The binder covers a largely helical surface of AriR, a two-component-system connector protein from Gammaproteobacteria. Aliphatic side chains lie there among charged ones, and an adjoining loop adds a methionine and an isoleucine. The binder is a nanobody of 116 residues, numbered sequentially rather than by an antibody scheme.

Target sequence: MHQQPDIYARLQDTALSDYFRNAGDKLVDESAVMSLAINSILQSEGHLNNKAIILWLIQALETTDDVVTADVIRKTLEIVVGYTMDDI

Starting binder sequence: QLQLVESGGGLVQAGGSMRLSCAASGTIGYYLVGWHRQAPGKQRELVAKIFLTATYYDDSVKGRFTISRDNTKNTVYLQMNSLKVEDTAVYYCAAVDPSDPSKVYWGQGTQVTVSS

At the outset, the binder's CDR2 lies against target Arg74, Leu77, Glu78 and Val81. CDR1 and CDR3 share the stretch from target Ile54 to Glu62, and both reach the loop bearing Met85 and Ile88. All structures and effects of edits are computed, not measured. Each variant makes one edit to the baseline, the best design up to that point.

## Tyr30 to Met

According to the prediction, Tyr30 to Met makes the binder far worse at holding the target. In CDR1, the tyrosine rests against target Ile58 and Glu62. Methionine yields no reliable binding arrangement, which suggests that a flexible chain cannot replace the broad ring.

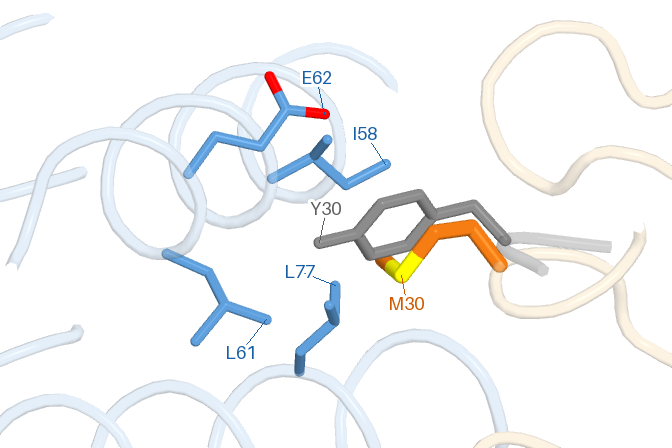
Binder Tyr30 (gray) to Met (orange), with target Ile58, Leu61, Glu62 and Leu77 (blue). Throughout, dashed lines are the polar contacts of just the one model drawn; the description keeps to bonds found in a majority of the models.

## Leu52 to Lys

It would seem that Leu52 to Lys leaves predicted affinity much lower. This CDR2 leucine lies on target Leu77 and Glu78. Lysine could in principle pair with the glutamate, but the complex becomes uncertain, perhaps because the position needs nonpolar contact.

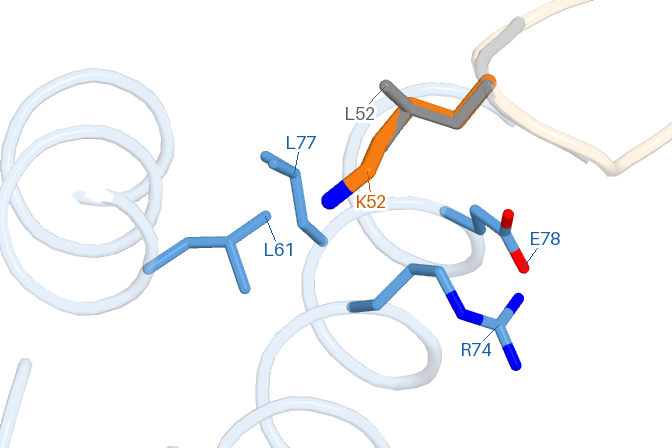
Leu52 to Lys, overlaid on the baseline pose, with target Arg74, Leu77 and Glu78.

## Val96 to Glu

Val96 to Glu on the binder sends modelled binding sharply down from the baseline. The CDR3 valine meets target Met85 and Ile88, whereas the variant cannot be placed with confidence. Burying a carboxylate against these hydrophobic side chains is probably costly.

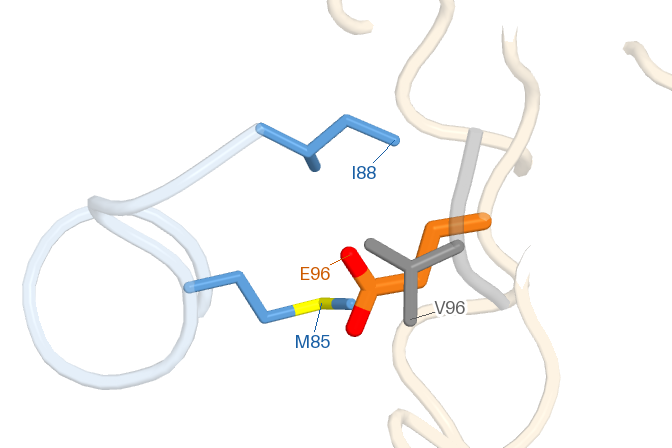
Val96 to Glu, with target Met85 and Ile88.

## Lys49 to Trp

With Lys49 to Trp, computed binding falls steeply. The CDR2 lysine donates a hydrogen bond to the backbone of target Met85. Tryptophan gives no dependable model of the complex; its rigid bulk presumably fits poorly where the slender lysine reaches in.

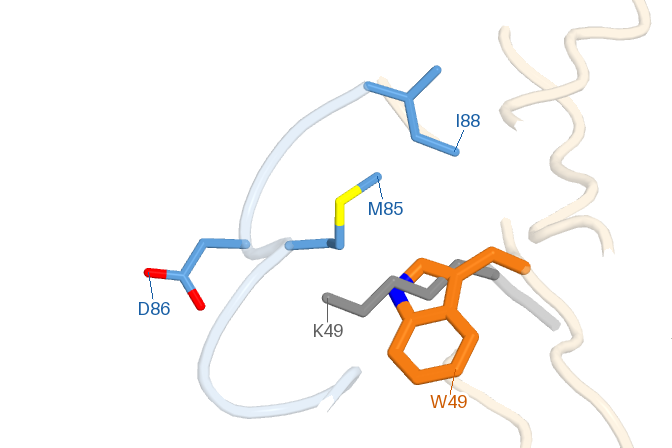
Lys49 to Trp, with target Met85, Asp86 and Ile88.

## Tyr30 to Val

With Tyr30 to Val, the binder is predicted to bind far less tightly, and its position becomes unclear. Valine is hydrophobic but short, and probably cannot span target Ile58 and Glu62 as the tyrosine does.

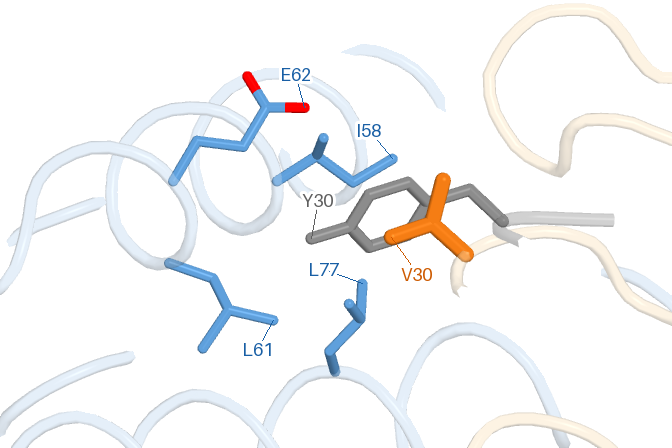
Tyr30 to Val, with target Ile58, Leu61, Glu62 and Leu77.

## Leu32 to Gln

For Leu32 to Gln, expected binding is much weaker than the baseline's. The CDR1 leucine shares target Met85 and Ile88 with binder Val96. Glutamine is similar in size, yet no convincing complex forms, plausibly because its amide lacks partners on this oily patch.

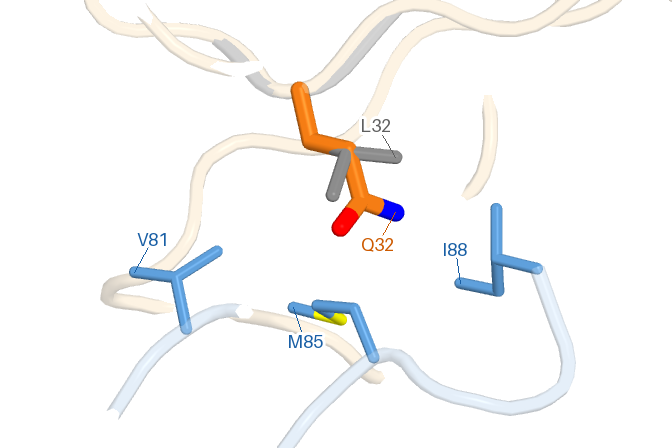
Leu32 to Gln, overlaid on the baseline pose, with target Val81, Met85 and Ile88.

## Lys49 to Tyr

In the prediction, Lys49 to Tyr makes the binder worse at holding the target. The hydrogen bond to the backbone of target Met85 disappears, and the ring only grazes Ile88. Binder Thr53 also loses its packing against target Arg74, as does binder Pro98 against Met85, so the disturbance seems to spread.

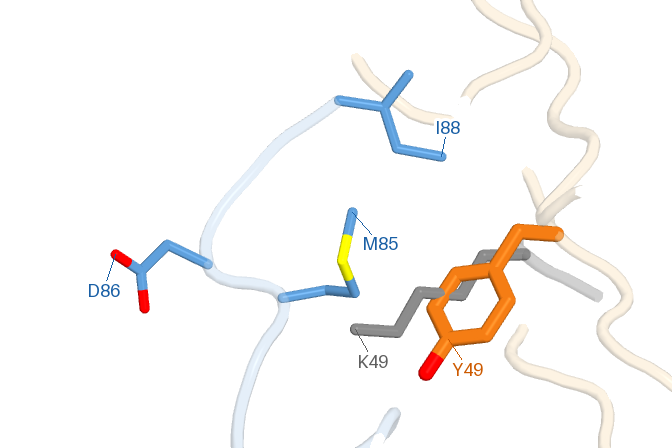
Lys49 to Tyr, with target Met85, Asp86 and Ile88.

## Pro98 to His

Pro98 to His appears to leave computed affinity far lower. The CDR3 proline nestles among target Ile54, Val81 and Met85, where helices and loop come together. The variant has no trustworthy placement; a larger, polar histidine may both crowd this site and loosen CDR3.

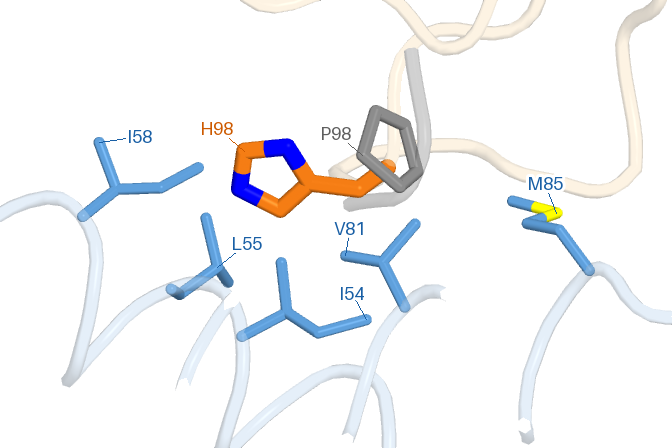
Pro98 to His, overlaid on the baseline pose, with target Ile54, Val81 and Met85.

## Ser102 to Glu

Ser102 to Glu moves predicted binding up from the baseline. Neither side chain at this CDR3 position touches the target consistently, so direct contacts do not explain the gain. An effect on loop shape or longer-range electrostatics is possible. The edit is carried forward.

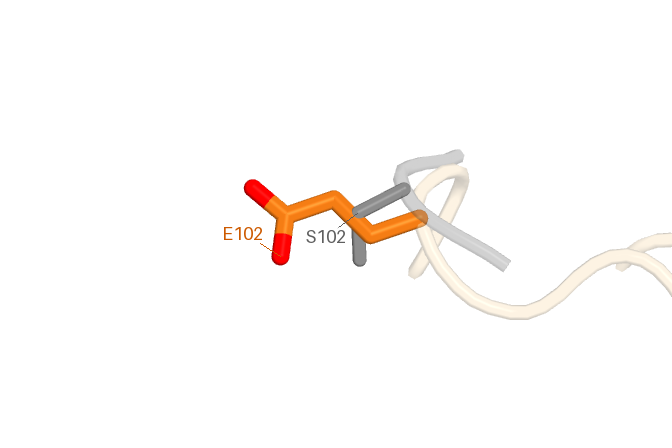
Ser102 to Glu, with no target residue near enough to draw.

## Leu52 to Ile

With Leu52 to Ile, modelled binding goes down. Both isomers contact target Arg74, Leu77 and Glu78, so no lost partner accounts for the result. Branching nearer the backbone may make the fit less snug, and leucine stays.

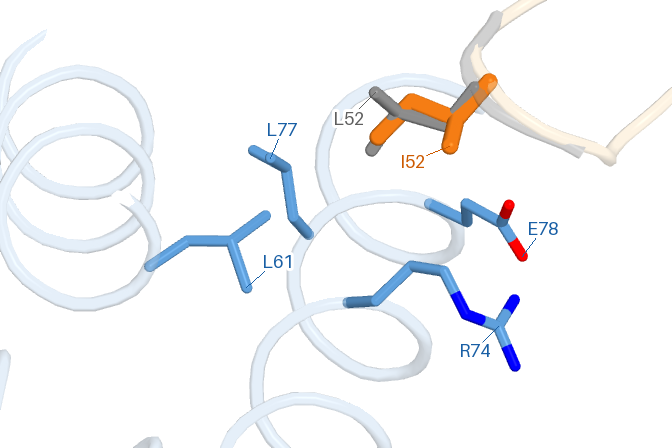
Leu52 to Ile, with target Leu61, Arg74, Leu77 and Glu78.

## Ser99 to Leu

With Ser99 to Leu, the binder is expected to bind more tightly. The CDR3 serine touches only target Leu55. Leucine keeps that contact, extends over target Lys51 and Ile54, and adds a backbone hydrogen bond with Lys51. Covering more nonpolar helix surface probably helps, and the edit joins Glu102 in the baseline.

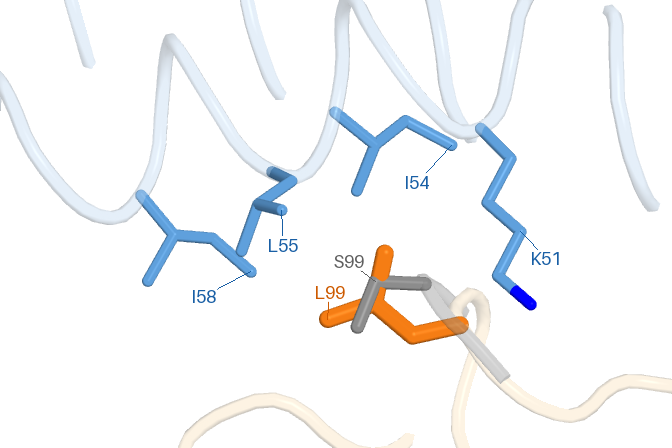
Ser99 to Leu, with target Lys51, Ile54, Leu55 and Ile58.

## Leu32 to Phe

For Leu32 to Phe, predicted binding is far poorer than the baseline's. The ring still meets target Met85 and Ile88, but binder Lys49 loses its hydrogen bond to the Met85 backbone. Binder Tyr30 also loses the contact it has by now made with target Leu77. The extra bulk may push the surfaces out of register.

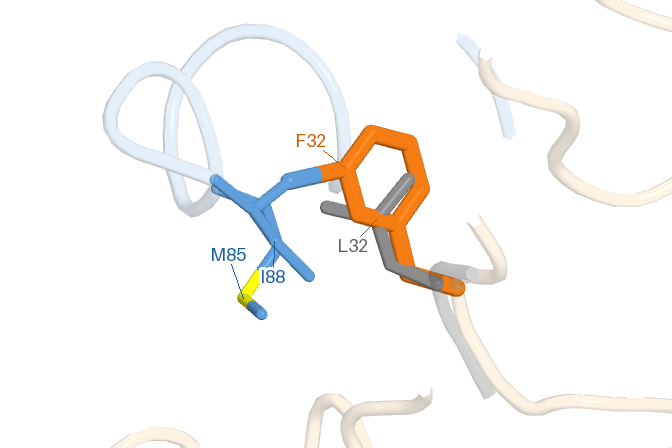
Leu32 to Phe, with target Met85 and Ile88.

## Ala54 to Asn

The prediction has Ala54 to Asn weakening the binder's hold. This CDR2 alanine both touches target Glu78 and forms a backbone hydrogen bond with it. Asparagine keeps only the touch, while neighbouring Thr53 stops packing against target Arg74. A small residue seems to suit the local backbone geometry better.

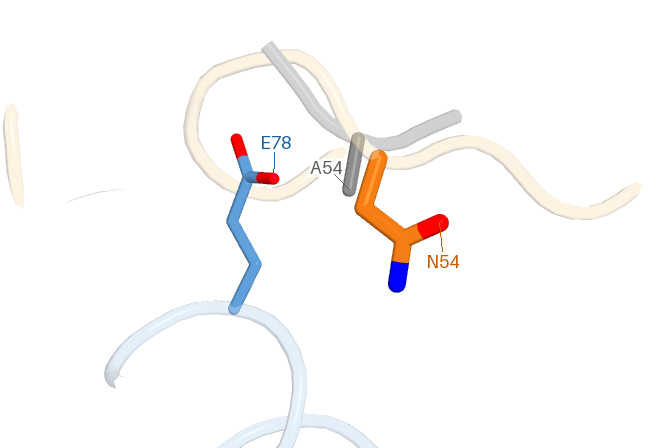
Binder Ala54 to Asn, with target Glu78.

## Leu32 to His

Leu32 to His would seem to leave modelled affinity much lower. Leucine's contacts with target Met85 and Ile88 give way to an unresolved complex. Taken with glutamine and phenylalanine, this suggests that the site requires both nonpolar character and moderate size.

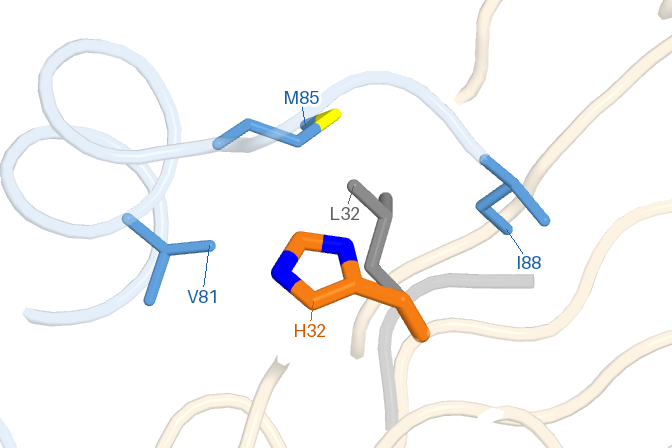
Leu32 to His, with target Val81, Met85 and Ile88.

## Tyr30 to Trp

Tyr30 to Trp brings computed binding down from the baseline. The indole retains target Ile58, Glu62 and Leu77 and also reaches Leu61, so wider contact need not mean a better fit. Unlike methionine or valine, it preserves a defined complex, consistent with a preference for aromatic rings.

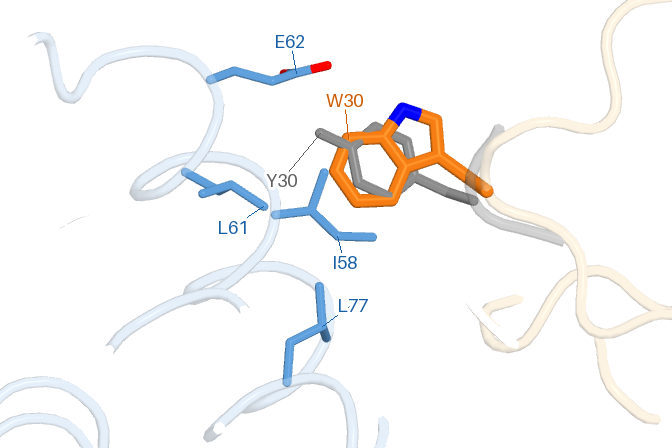
Tyr30 to Trp, with target Ile58, Leu61, Glu62 and Leu77.

## Thr53 to His

With Thr53 to His, predicted binding stays about where it is. In CDR2, histidine gives up threonine's side-chain hydrogen bond to target Glu78 but keeps the backbone one, and still bonds to and leans on target Arg74. The lost bond may be dispensable or offset. The baseline retains threonine.

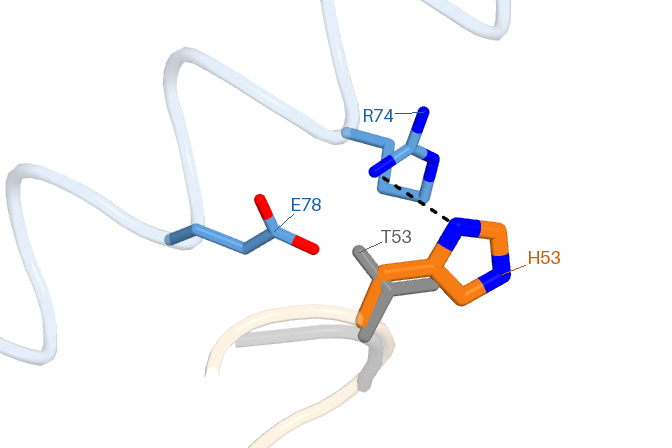
Thr53 to His, with target Arg74 and Glu78.

## Phe51 to Trp

With Phe51 to Trp, the modelled binder holds the target far less tightly. The CDR2 phenylalanine lies across target Leu77, Glu78 and Val81. No credible arrangement emerges with tryptophan, whose fused rings are probably too large for that space.

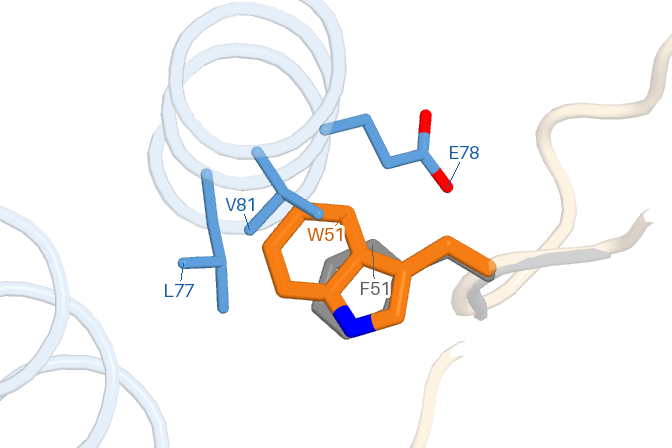
Binder Phe51 to Trp, overlaid on the baseline pose, with target Leu77, Glu78 and Val81.

## Leu52 to Ala

For Leu52 to Ala, expected affinity is far below the baseline's, and the binding geometry is uncertain. A methyl group presumably cannot fill leucine's place against target Arg74, Leu77 and Glu78. Alongside lysine and isoleucine, this implies that size, polarity and shape all matter here.

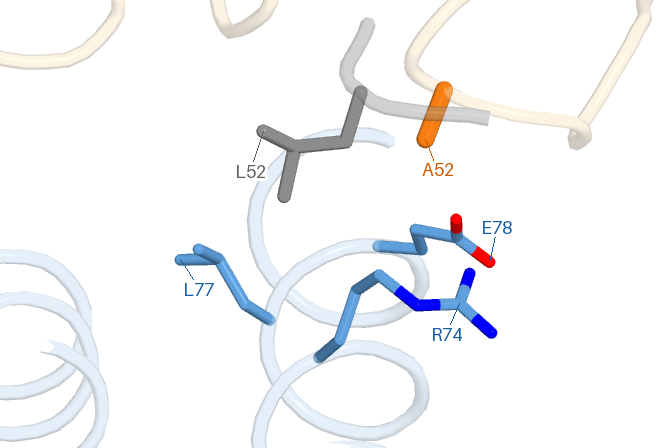
Leu52 to Ala, with target Arg74, Leu77 and Glu78.

## Tyr30 to Leu

According to the prediction, Tyr30 to Leu greatly weakens the binder's hold. Leucine merely brushes target Ile58 and Glu62 and no longer reaches Leu77. Binder Leu99 picks up Ile58, but Thr53 loses its bond and packing with target Arg74, and Ala54 its backbone bond with target Glu78. The tyrosine may therefore help to seat CDR2 as well.

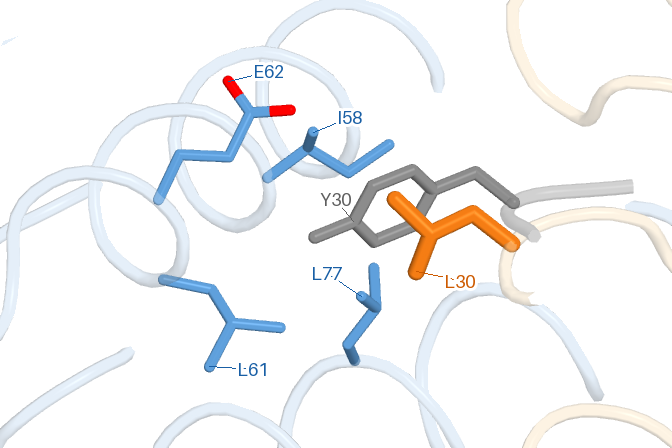
Tyr30 to Leu, with target Ile58, Leu61, Glu62 and Leu77.

## The resulting interface

The best design combines Ser102 to Glu with Ser99 to Leu. It is predicted to bind far better than the starting design, through a confidently modelled interface.

Final binder sequence: QLQLVESGGGLVQAGGSMRLSCAASGTIGYYLVGWHRQAPGKQRELVAKIFLTATYYDDSVKGRFTISRDNTKNTVYLQMNSLKVEDTAVYYCAAVDPLDPEKVYWGQGTQVTVSS

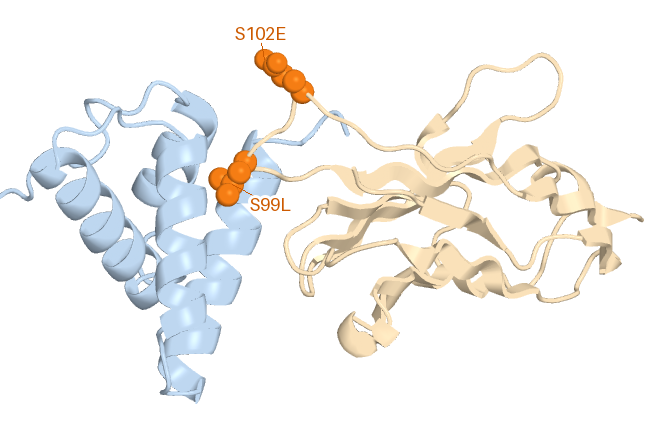
The final complex, with the target pale blue, the binder pale orange, and binder Leu99 and Glu102 as orange spheres.

On the target's helices, the predictions favor closely fitted, mostly nonpolar side chains. Binder Tyr30 covers target Ile58, Glu62 and Leu77, binder Phe51 and Leu52 lie over target Leu77 and Glu78, and binder Leu99 spans target Lys51, Ile54 and Leu55. Around the target loop at Met85, they favor the modest hydrophobic side chains of binder Leu32, Val96 and Pro98.

The favored polar contacts run from binder Lys49 to the backbone of target Met85 and Ile88, and from binder positions 53 and 54 to target Arg74 and Glu78. Threonine or histidine serves at 53, and alanine is preferred to asparagine at 54. Glutamate is favored at binder position 102, although it has no steady partner.

The predictions argue against charged or polar groups at binder positions 32, 52, 96 and 98, against aliphatic replacements at 30, and against shortening or rebranching 52. They also disfavor added aromatic bulk at 30, 32, 49 and 51, even where the larger ring keeps the original partners.